The surface covered by the binder lay on a DUF427 domain-containing protein from Bradymonadales, where short stretches of strand and their neighbouring loops presented a mixture of nonpolar and charged side chains. The binder, a 66-residue miniprotein, met this surface with its third strand and second helix.

Target sequence: MSLHTSPSQESIWEYPTPPALEPNRRHIRVLVGRTAVADSTRTLRLVHTGHPPHYYIPPEDVRLDLLQSSSHCSFCEWKGVATYFDLRLGSTLIEAAAWTYLRPPRNFQALRDYIAFFPHKVDRCLVDHMSVSPEAQPERGGWITPDLVGPFR

Starting binder: LEEIKRQLLERFNVAVIPARDKNGRLVYKIYWDKDGRILFLGTVPDRDAERIARRFLEYMEELERQ

In silico complex, binder last:
């Protein structure tokens, strides 16, 4: 069967460099078991050439009571130093399930305190009703949805 | 790269240290001594080292102005 090409397809290779933030009104959910750890319609979508998007969720729309600071850090040349959260649900601990930028550079100040999740670390991520797949290198944290066109790296 | 590394160390307590990856290729590890606490910020390949170090220096300079 031939691959069906939809007019709504979005190529990750047409995203900008340097990366850009855009407002997102689609419904973002992050689920672990029966718990919605995040639920938002006011996220920021980060797009960068050759990468599936990240969705940055305002802290008001995240179950912050389930997040615990992690000792992990990393540096992003665009967004600054990332810090990470472990996710605690009862006796279950998911290490480094989410990240944030507490002091982003000026060009990315809108991200300050927003929280992003690794799709491979949680049970389900949704963009509206589309299920998210993790990248082949899932530690990159990109959200692959059916409307995206690769190749995915 | 050596001047950028010097500025990062002297001004911001950031060390950019040469190392070898599992295949023997040159990489740089980045450490930040933040108030006596050493934070490991990651590893960059040699080919990216000057660009990433310059971006980190710019980031630290921006934080200093805030």
């Amino acid at each position: 069967m031939s691959l069906h090409t939809s007019p709504s397809q979005e190529s990750i290779w047409e995203y900008p460099t340097p990366p850009a933030l855009e407002p997102n009104r689609r419904h973002i959910r992050v689920l672990v078991g029966r718990t919605a750890v995040a639920d938002s319609t006011r996220t920021l979508r980060l797009v960068h050439t050759g990468h599936p998007p990240h969705y940055y969720i305002p802290p008001e729309d995240v179950r912050l009571d389930l997040l615990q600071s992690s000792s992990h850090c990393s540096f992003c040349e665009w967004k600054g130093v990332a810090t990470y959260f472990d996710l605690r649900l009862g006796s279950t601990l998911i290490e480094a399930a989410a990240w944030t930028y507490l002091r982003p550079p000026r060009n990315f100040q809108a991200l300050r305190d927003y929280i992003a999740f690794f799709p491979h670390k949680v049970d389900r991520c949704l963009v509206d009703h589309m299920s998210v797949s993790p990248e082949a290198q899932p530690e990159r944290g990109g959200w692959i949805t059916p409307d995206l066109v690769g190749p995915f790296r | 790269l050596e001047e950028i590394k010097r500025q990062l160390l002297e001004r911001f307590n950031v060390a950019v240290i040469p190392a070898r990856d599992k295949n023997g290729r040159l990489v740089y590890k980045i450490y930040w001594d933040k108030d006596g606490r050493i934070l490991f910020l990651g590893t960059v390949p040699d080919r990216d080292a000057e660009r990433i170090a310059r971006r980190f220096l710019e980031y630290m300079e921006e934080l200093e102005r805030q």

All structures, and the effect of every sequence change, were inferred by computation rather than measured. Each variant carried one replacement in the binder and was compared with the parent sequence, meaning the best design up to that point.

## Variant 1, position 55

Tryptophan in place of Arg55 appeared highly detrimental to predicted binding. From the second helix, the arginine had rested against the target's Glu77 and Trp78 and formed a salt bridge with Glu77. The variant could not be placed reliably on the target, so its contacts were unknown. A rigid, uncharged indole probably made a poor substitute for a flexible cation beside an acidic residue.

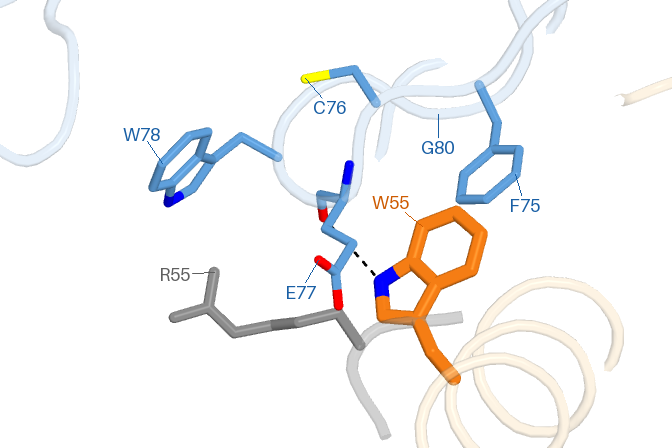
Tryptophan in place of Arg55 near target Phe75, Glu77 and Trp78, with the old side chain gray, the new one orange and target residues blue. The close-ups each come from a single predicted structure, whose polar contacts are dashed; the discussion ignores those that don't recur across predictions.

## Variant 2, position 62

Next came tyrosine in place of Glu62, which was predicted to help binding. The glutamate, toward the end of the second helix, had lain against target Pro105 and Arg106 and hydrogen-bonded to the Arg106 backbone. Tyrosine kept contact with both residues and traded that bond for one to target Gln109. Aromatic rings sit well against proline and arginine, which may explain the gain. Tyr62 was carried forward into the parent sequence.

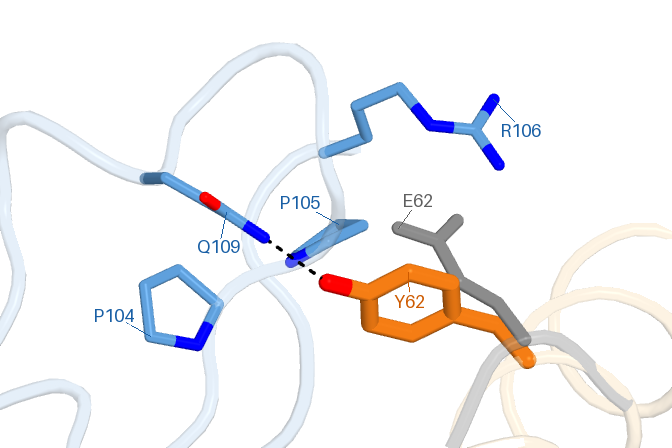
Tyrosine in place of Glu62, with target Pro104, Pro105, Arg106 and Gln109.

## Variant 3, position 55

For asparagine in place of Arg55, the predicted outcome was a large loss of affinity. In this parent, the arginine lay along target Glu77 and Trp78. Asparagine still touched Glu77 and hydrogen-bonded to it, but no longer reached Trp78. A short, neutral amide apparently could not stand in for arginine's length and charge, and asparagine is also a poor helix former.

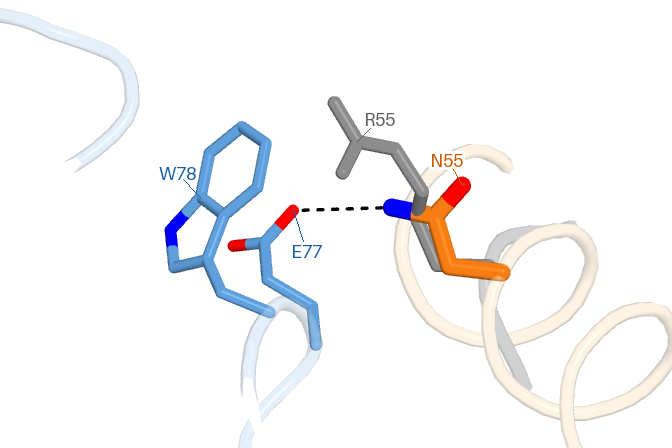
Asparagine in place of Arg55, with target Glu77 and Trp78.

## Variant 4, position 40

The binder with tryptophan in place of Phe40 was expected to bind less avidly than the parent sequence. Both the old and the new side chain, on the third strand, only grazed target Cys73. The larger ring gained nothing at the interface, and the contacts did not explain the decline.

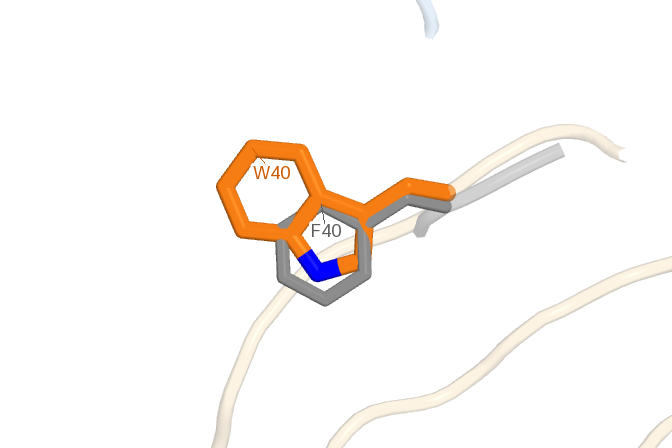
Tryptophan in place of Phe40, with no target residue close enough to be drawn.

## Variant 5, position 41

Phenylalanine in place of Leu41 appeared very harmful to modelled binding. This third-strand leucine had nestled against target Cys73, Ser74 and Phe75, with a hydrogen bond joining its backbone to that of Phe75. Phenylalanine kept Cys73 and Ser74 and reached target Val81, but lost both the Phe75 contact and the backbone bond. Elsewhere, binder Leu39 left Cys73, while binder Arg55 came against Phe75. The bulkier ring probably pushed the strand out of position, showing how a side chain can disturb a bond made by the backbone.

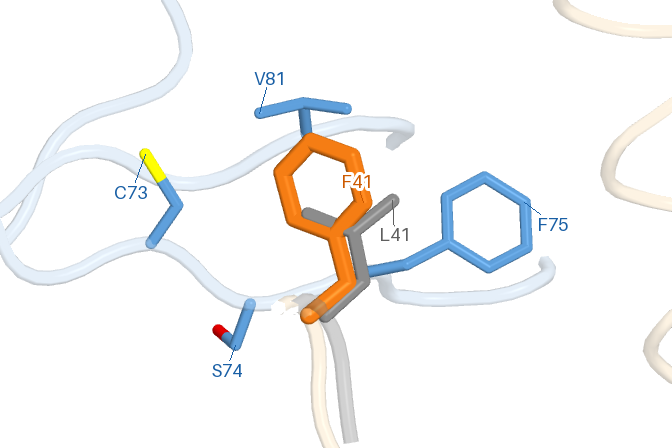
Phenylalanine in place of Leu41, with target Cys73, Ser74, Phe75 and Val81.

## Variant 6, position 55

Turning to glutamate in place of Arg55, the prediction was that it hurt binding severely. The arginine's contacts with target Glu77 and Trp78 gave way to a complex with no dependable arrangement. Reversing the charge would have put one carboxylate beside another, so repulsion from Glu77 was a plausible contributor.

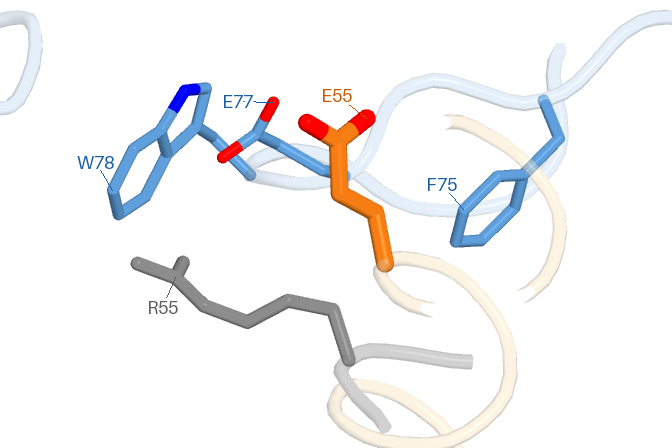
Glutamate in place of Arg55, with target Phe75, Glu77 and Trp78.

## Variant 7, position 39

With tryptophan in place of Leu39, the computed outcome was a loss of affinity. Leucine, on the third strand, had touched target Cys73. Tryptophan retained that contact and extended to target Ser71, so no missing interaction accounted for the result. A small polar serine offers a large ring little to bury, and covering more of the target did not amount to a better design.

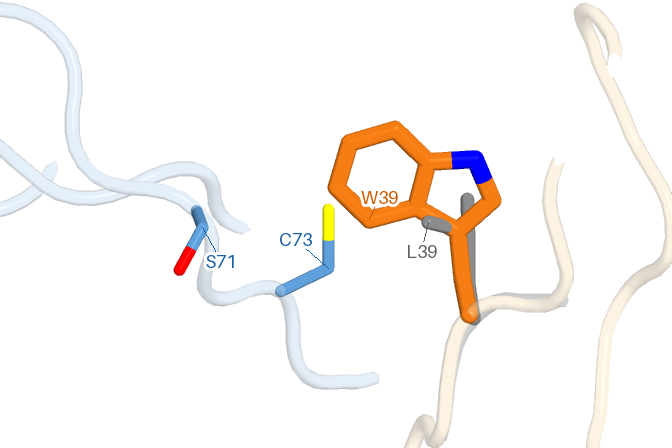
Tryptophan in place of Leu39, with target Ser71 and Cys73.

## Variant 8, position 59

The binder with methionine in place of Tyr59 was predicted to bind far less avidly than the parent sequence. From the second helix, tyrosine had fitted among target Phe75, Gly80, Val81 and Pro105 and hydrogen-bonded to the backbones of Val81 and Arg103, bridging two separate stretches of the target chain. With methionine, no trustworthy docking emerged. Its flexible side chain is hydrophobic but has neither a flat ring nor a hydroxyl, and the site probably relied on one or both.

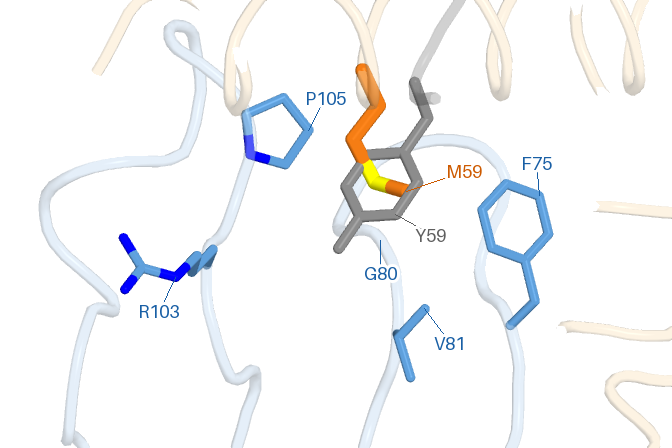
Methionine in place of Tyr59, with target Phe75, Gly80, Val81, Arg103 and Pro105.

## Variant 9, position 56

Leucine in place of Phe56 appeared beneficial to predicted binding. Both side chains leaned from the second helix onto target Phe75, so the direct partner was unchanged. The difference showed farther along, where binder Tyr62 gained a hydrogen bond to the backbone of target Pro104. The smaller, helix-friendly leucine may have let the helix settle more comfortably against the target. Leu56 joined Tyr62 in the parent sequence.

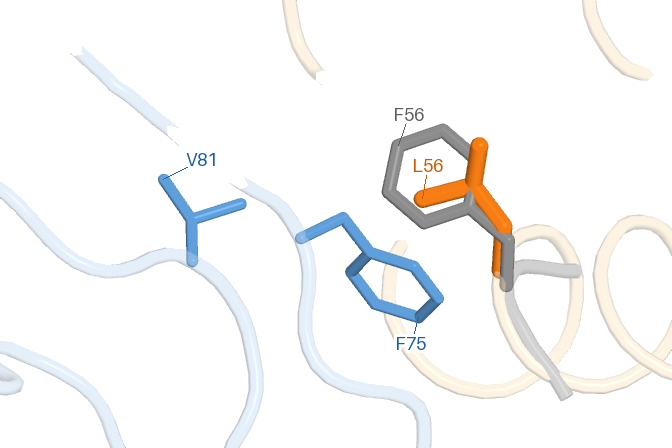
Leucine in place of Phe56, with target Phe75 and Val81.

## Variant 10, position 51

The next replacement, isoleucine in place of Arg51, was computed to hurt binding badly. This arginine, early in the second helix, had formed a salt bridge with target Glu77, and the variant had no convincing bound position. Isoleucine cannot pair with a carboxylate. The result suggested that Glu77 called for a positive partner at this position, even with binder Arg55 still present.

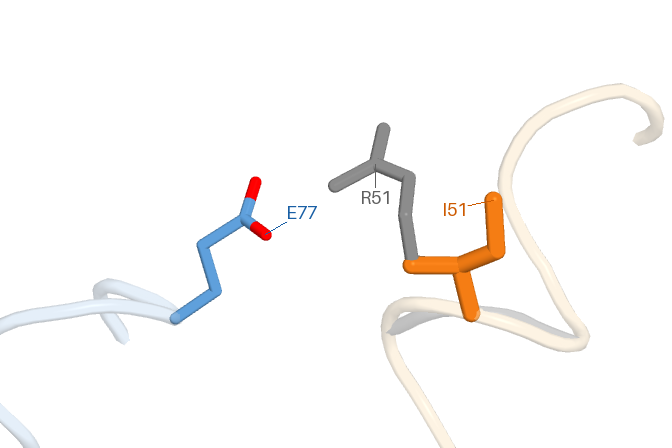
Isoleucine in place of Arg51, with target Glu77, shown with the variant laid onto the earlier design's pose.

## Variant 11, position 15

For serine in place of Ala15, the predicted outcome was essentially no change in affinity. Neither residue, on the binder's first strand, made lasting contact with the target. Adding a small hydroxyl away from the interface seemed to be tolerated but brought no advantage, and the parent sequence kept its alanine.

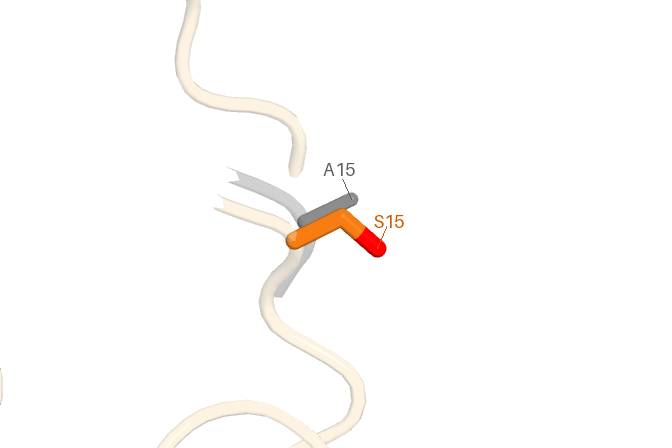
Serine in place of Ala15, with no target residue close enough to be drawn.

## Variant 12, position 55

The binder with glycine in place of Arg55 was expected to bind much less avidly than the parent sequence. The salt bridge to target Glu77 and the contacts with Glu77 and Trp78 disappeared, leaving only a faint brush with target Phe75. Binder Tyr62 gained contact with target Pro104, but binder Tyr59 lost its hydrogen bond to the target's Val81 backbone. Besides removing the side chain, glycine may have loosened the helix that held these residues in place.

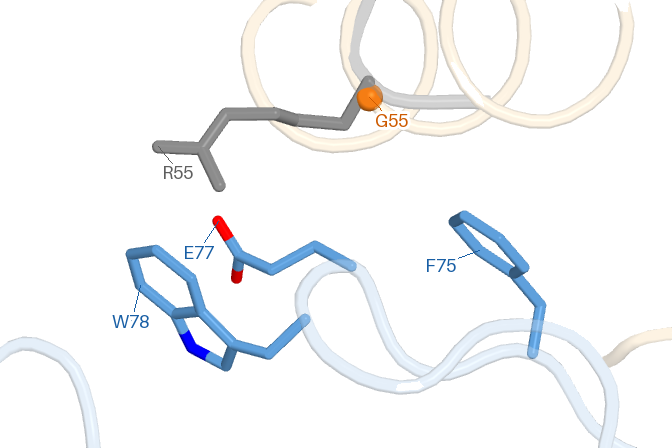
Glycine in place of Arg55, with target Phe75, Glu77 and Trp78.

## Variant 13, position 63

Glutamate in place of Leu63 appeared strongly detrimental to computed binding. Leucine, near the end of the second helix, had rested on target Arg103. Glutamate touched the same residue but formed no salt bridge despite the opposite charges, and binder Tyr59 lost its bond to the target's Val81 backbone. An arginine has a hydrocarbon stem as well as a charged tip, and this position seemed better served by nonpolar contact.

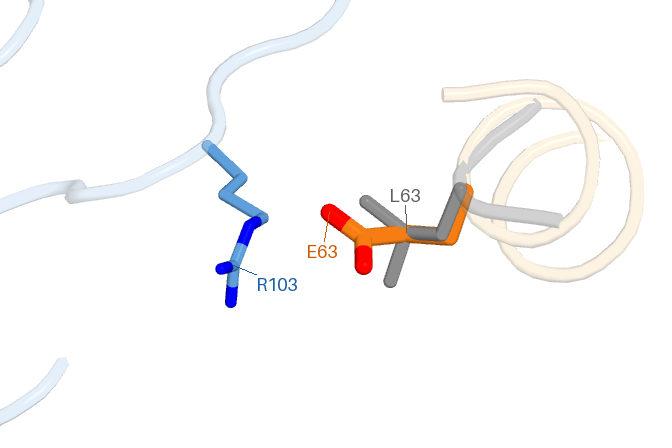
Glutamate in place of Leu63, with target Arg103.

## Variant 14, position 62

Then came leucine in place of Tyr62, which was predicted to hurt binding greatly. Tyrosine had lain against target Pro105 and Arg106 and hydrogen-bonded to Gln109 and the Pro104 backbone. Leucine kept only the Pro105 contact, and binder Leu41 also lost touch with target Val81. Both glutamate and tyrosine had made hydrogen bonds from this position, so a shorter, wholly nonpolar side chain probably lacked the reach and polar tip that suited it.

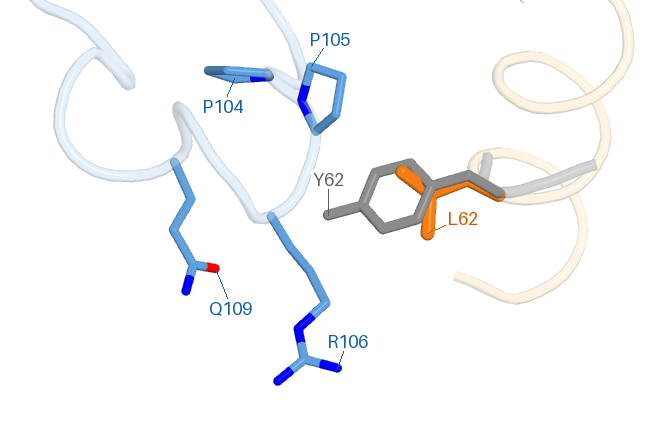
Leucine in place of Tyr62, with target Pro104, Pro105, Arg106 and Gln109.

## Variant 15, position 55

With alanine in place of Arg55, the modelled outcome was a loss of affinity. Alanine touched target Phe75 and Glu77 but gave up the salt bridge and the Trp78 contact, while binder Tyr62 picked up contact with target Pro104. The setback was milder than those seen with tryptophan, asparagine, glutamate or glycine. Alanine perhaps preserved the helix without adding bulk or an opposing interaction, although it could not supply what arginine had.

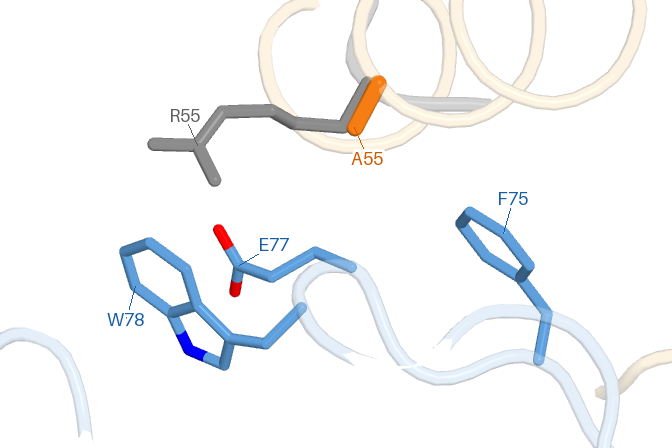
Alanine in place of Arg55, with target Phe75, Glu77 and Trp78.

## Variant 16, position 63

The binder with methionine in place of Leu63 was predicted to bind less avidly than the parent sequence. Methionine maintained the contact with target Arg103, but binder Arg65 now sat close to target Arg106, bringing two positive charges together. That repulsion may have contributed. The loss was smaller than with glutamate, consistent with a preference for a nonpolar side chain here, and for leucine in particular.

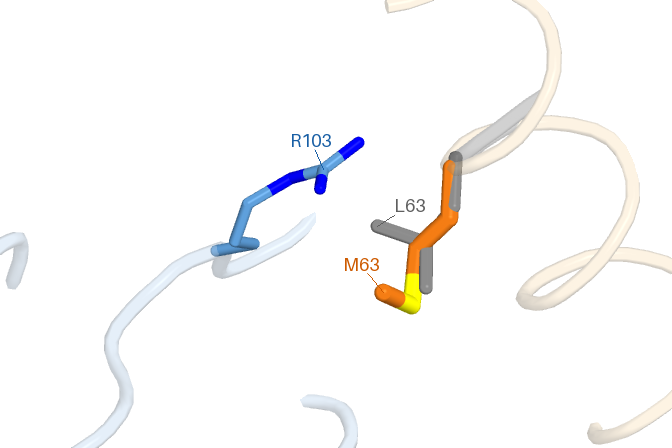
Methionine in place of Leu63, with target Arg103.

## Variant 17, position 44

Tryptophan in place of Val44 appeared favorable for predicted binding. The short valine on the third strand had made no consistent contact with the target, whereas tryptophan reached Phe75. Binder Leu41, Ile52, Leu56 and Tyr59 also bordered that target ring, and the indole probably helped enclose it. Unlike the tryptophans at positions 39 and 40, this one found a large hydrophobic partner. Trp44 was carried forward alongside Leu56 and Tyr62.

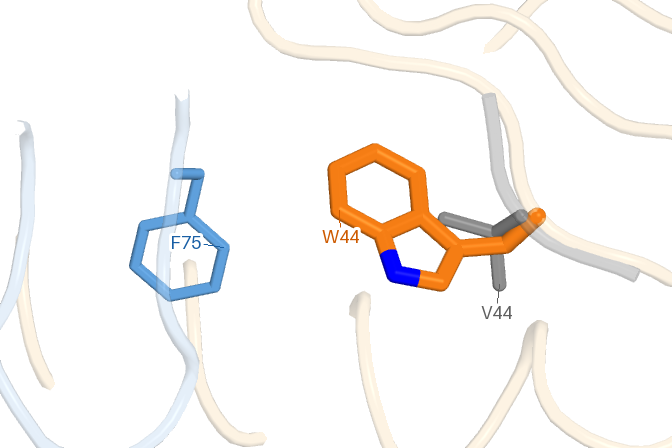
Tryptophan in place of Val44, with target Phe75.

## Variant 18, position 59

As for valine in place of Tyr59, it was expected to hurt binding severely. Tyrosine had again contacted target Phe75, Gly80, Val81 and Pro105 and bonded to the Val81 and Arg103 backbones, whereas the valine variant could not be positioned with any certainty. Valine is short, branched and unable to hydrogen-bond through its side chain. Together with the methionine result, this suggested that hydrophobicity alone was insufficient, though neither variant separated the role of the ring from that of the hydroxyl.

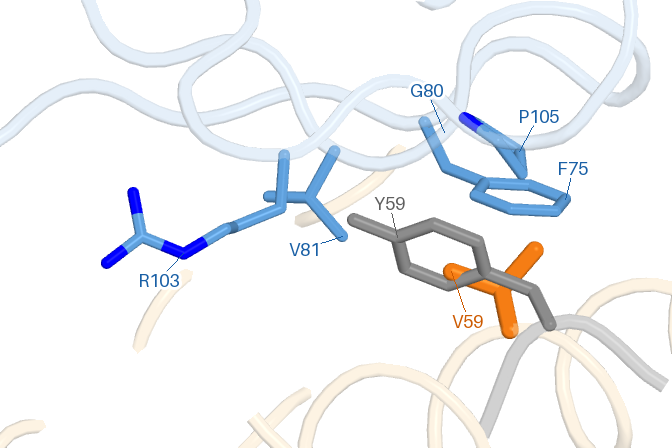
Valine in place of Tyr59, with target Phe75, Gly80, Val81, Arg103 and Pro105.

## The final design and the target's preferences

The best design overall was variant 17, which combined tryptophan in place of Val44, leucine in place of Phe56 and tyrosine in place of Glu62. Its predicted binding was far better than that of the starting binder, and its interface was modelled with confidence.

Final binder: LEEIKRQLLERFNVAVIPARDKNGRLVYKIYWDKDGRILFLGTWPDRDAERIARRLLEYMEYLERQ

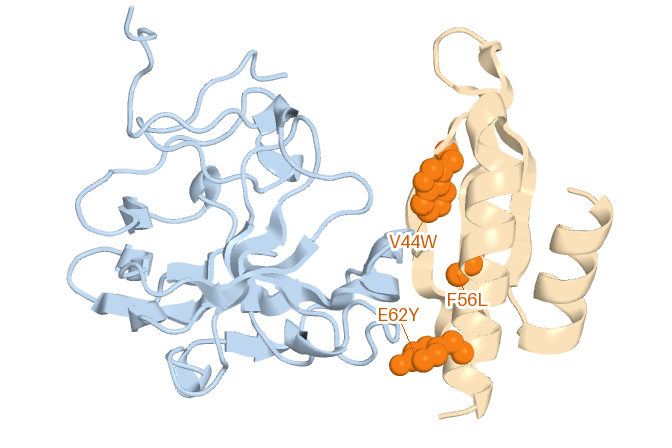
The whole final complex, with the target pale blue, the binder pale orange and side chains that differ from the start shown as orange spheres.

The predictions favored a hydrophobic enclosure around target Phe75, built from binder Leu41, Trp44, Ile52, Leu56 and Tyr59. Leucine suited position 41, where it preserved the backbone bond to Phe75, and position 56, while position 44 rewarded a large ring. Beside this cluster, target Glu77 was best met by arginines at both 51 and 55, the latter also lying against target Trp78.

At the other end of the helix, the predictions favored tyrosines at 59 and 62, each combining a flat ring with a hydroxyl. Tyr59 linked the backbones of target Val81 and Arg103, and Tyr62 engaged Pro104, Pro105, Arg106 and Gln109. Leucine was preferred at 63, against target Arg103, and at 39, against target Cys73.

The changes to avoid, by the same predictions, were removing either arginine, exchanging either tyrosine for a nonaromatic hydrophobic residue, putting an acid at 55 or 63, and enlarging the side chains at 39 to 41. Added bulk paid off where it reached target Phe75 and left the existing hydrogen bonds and salt bridges intact.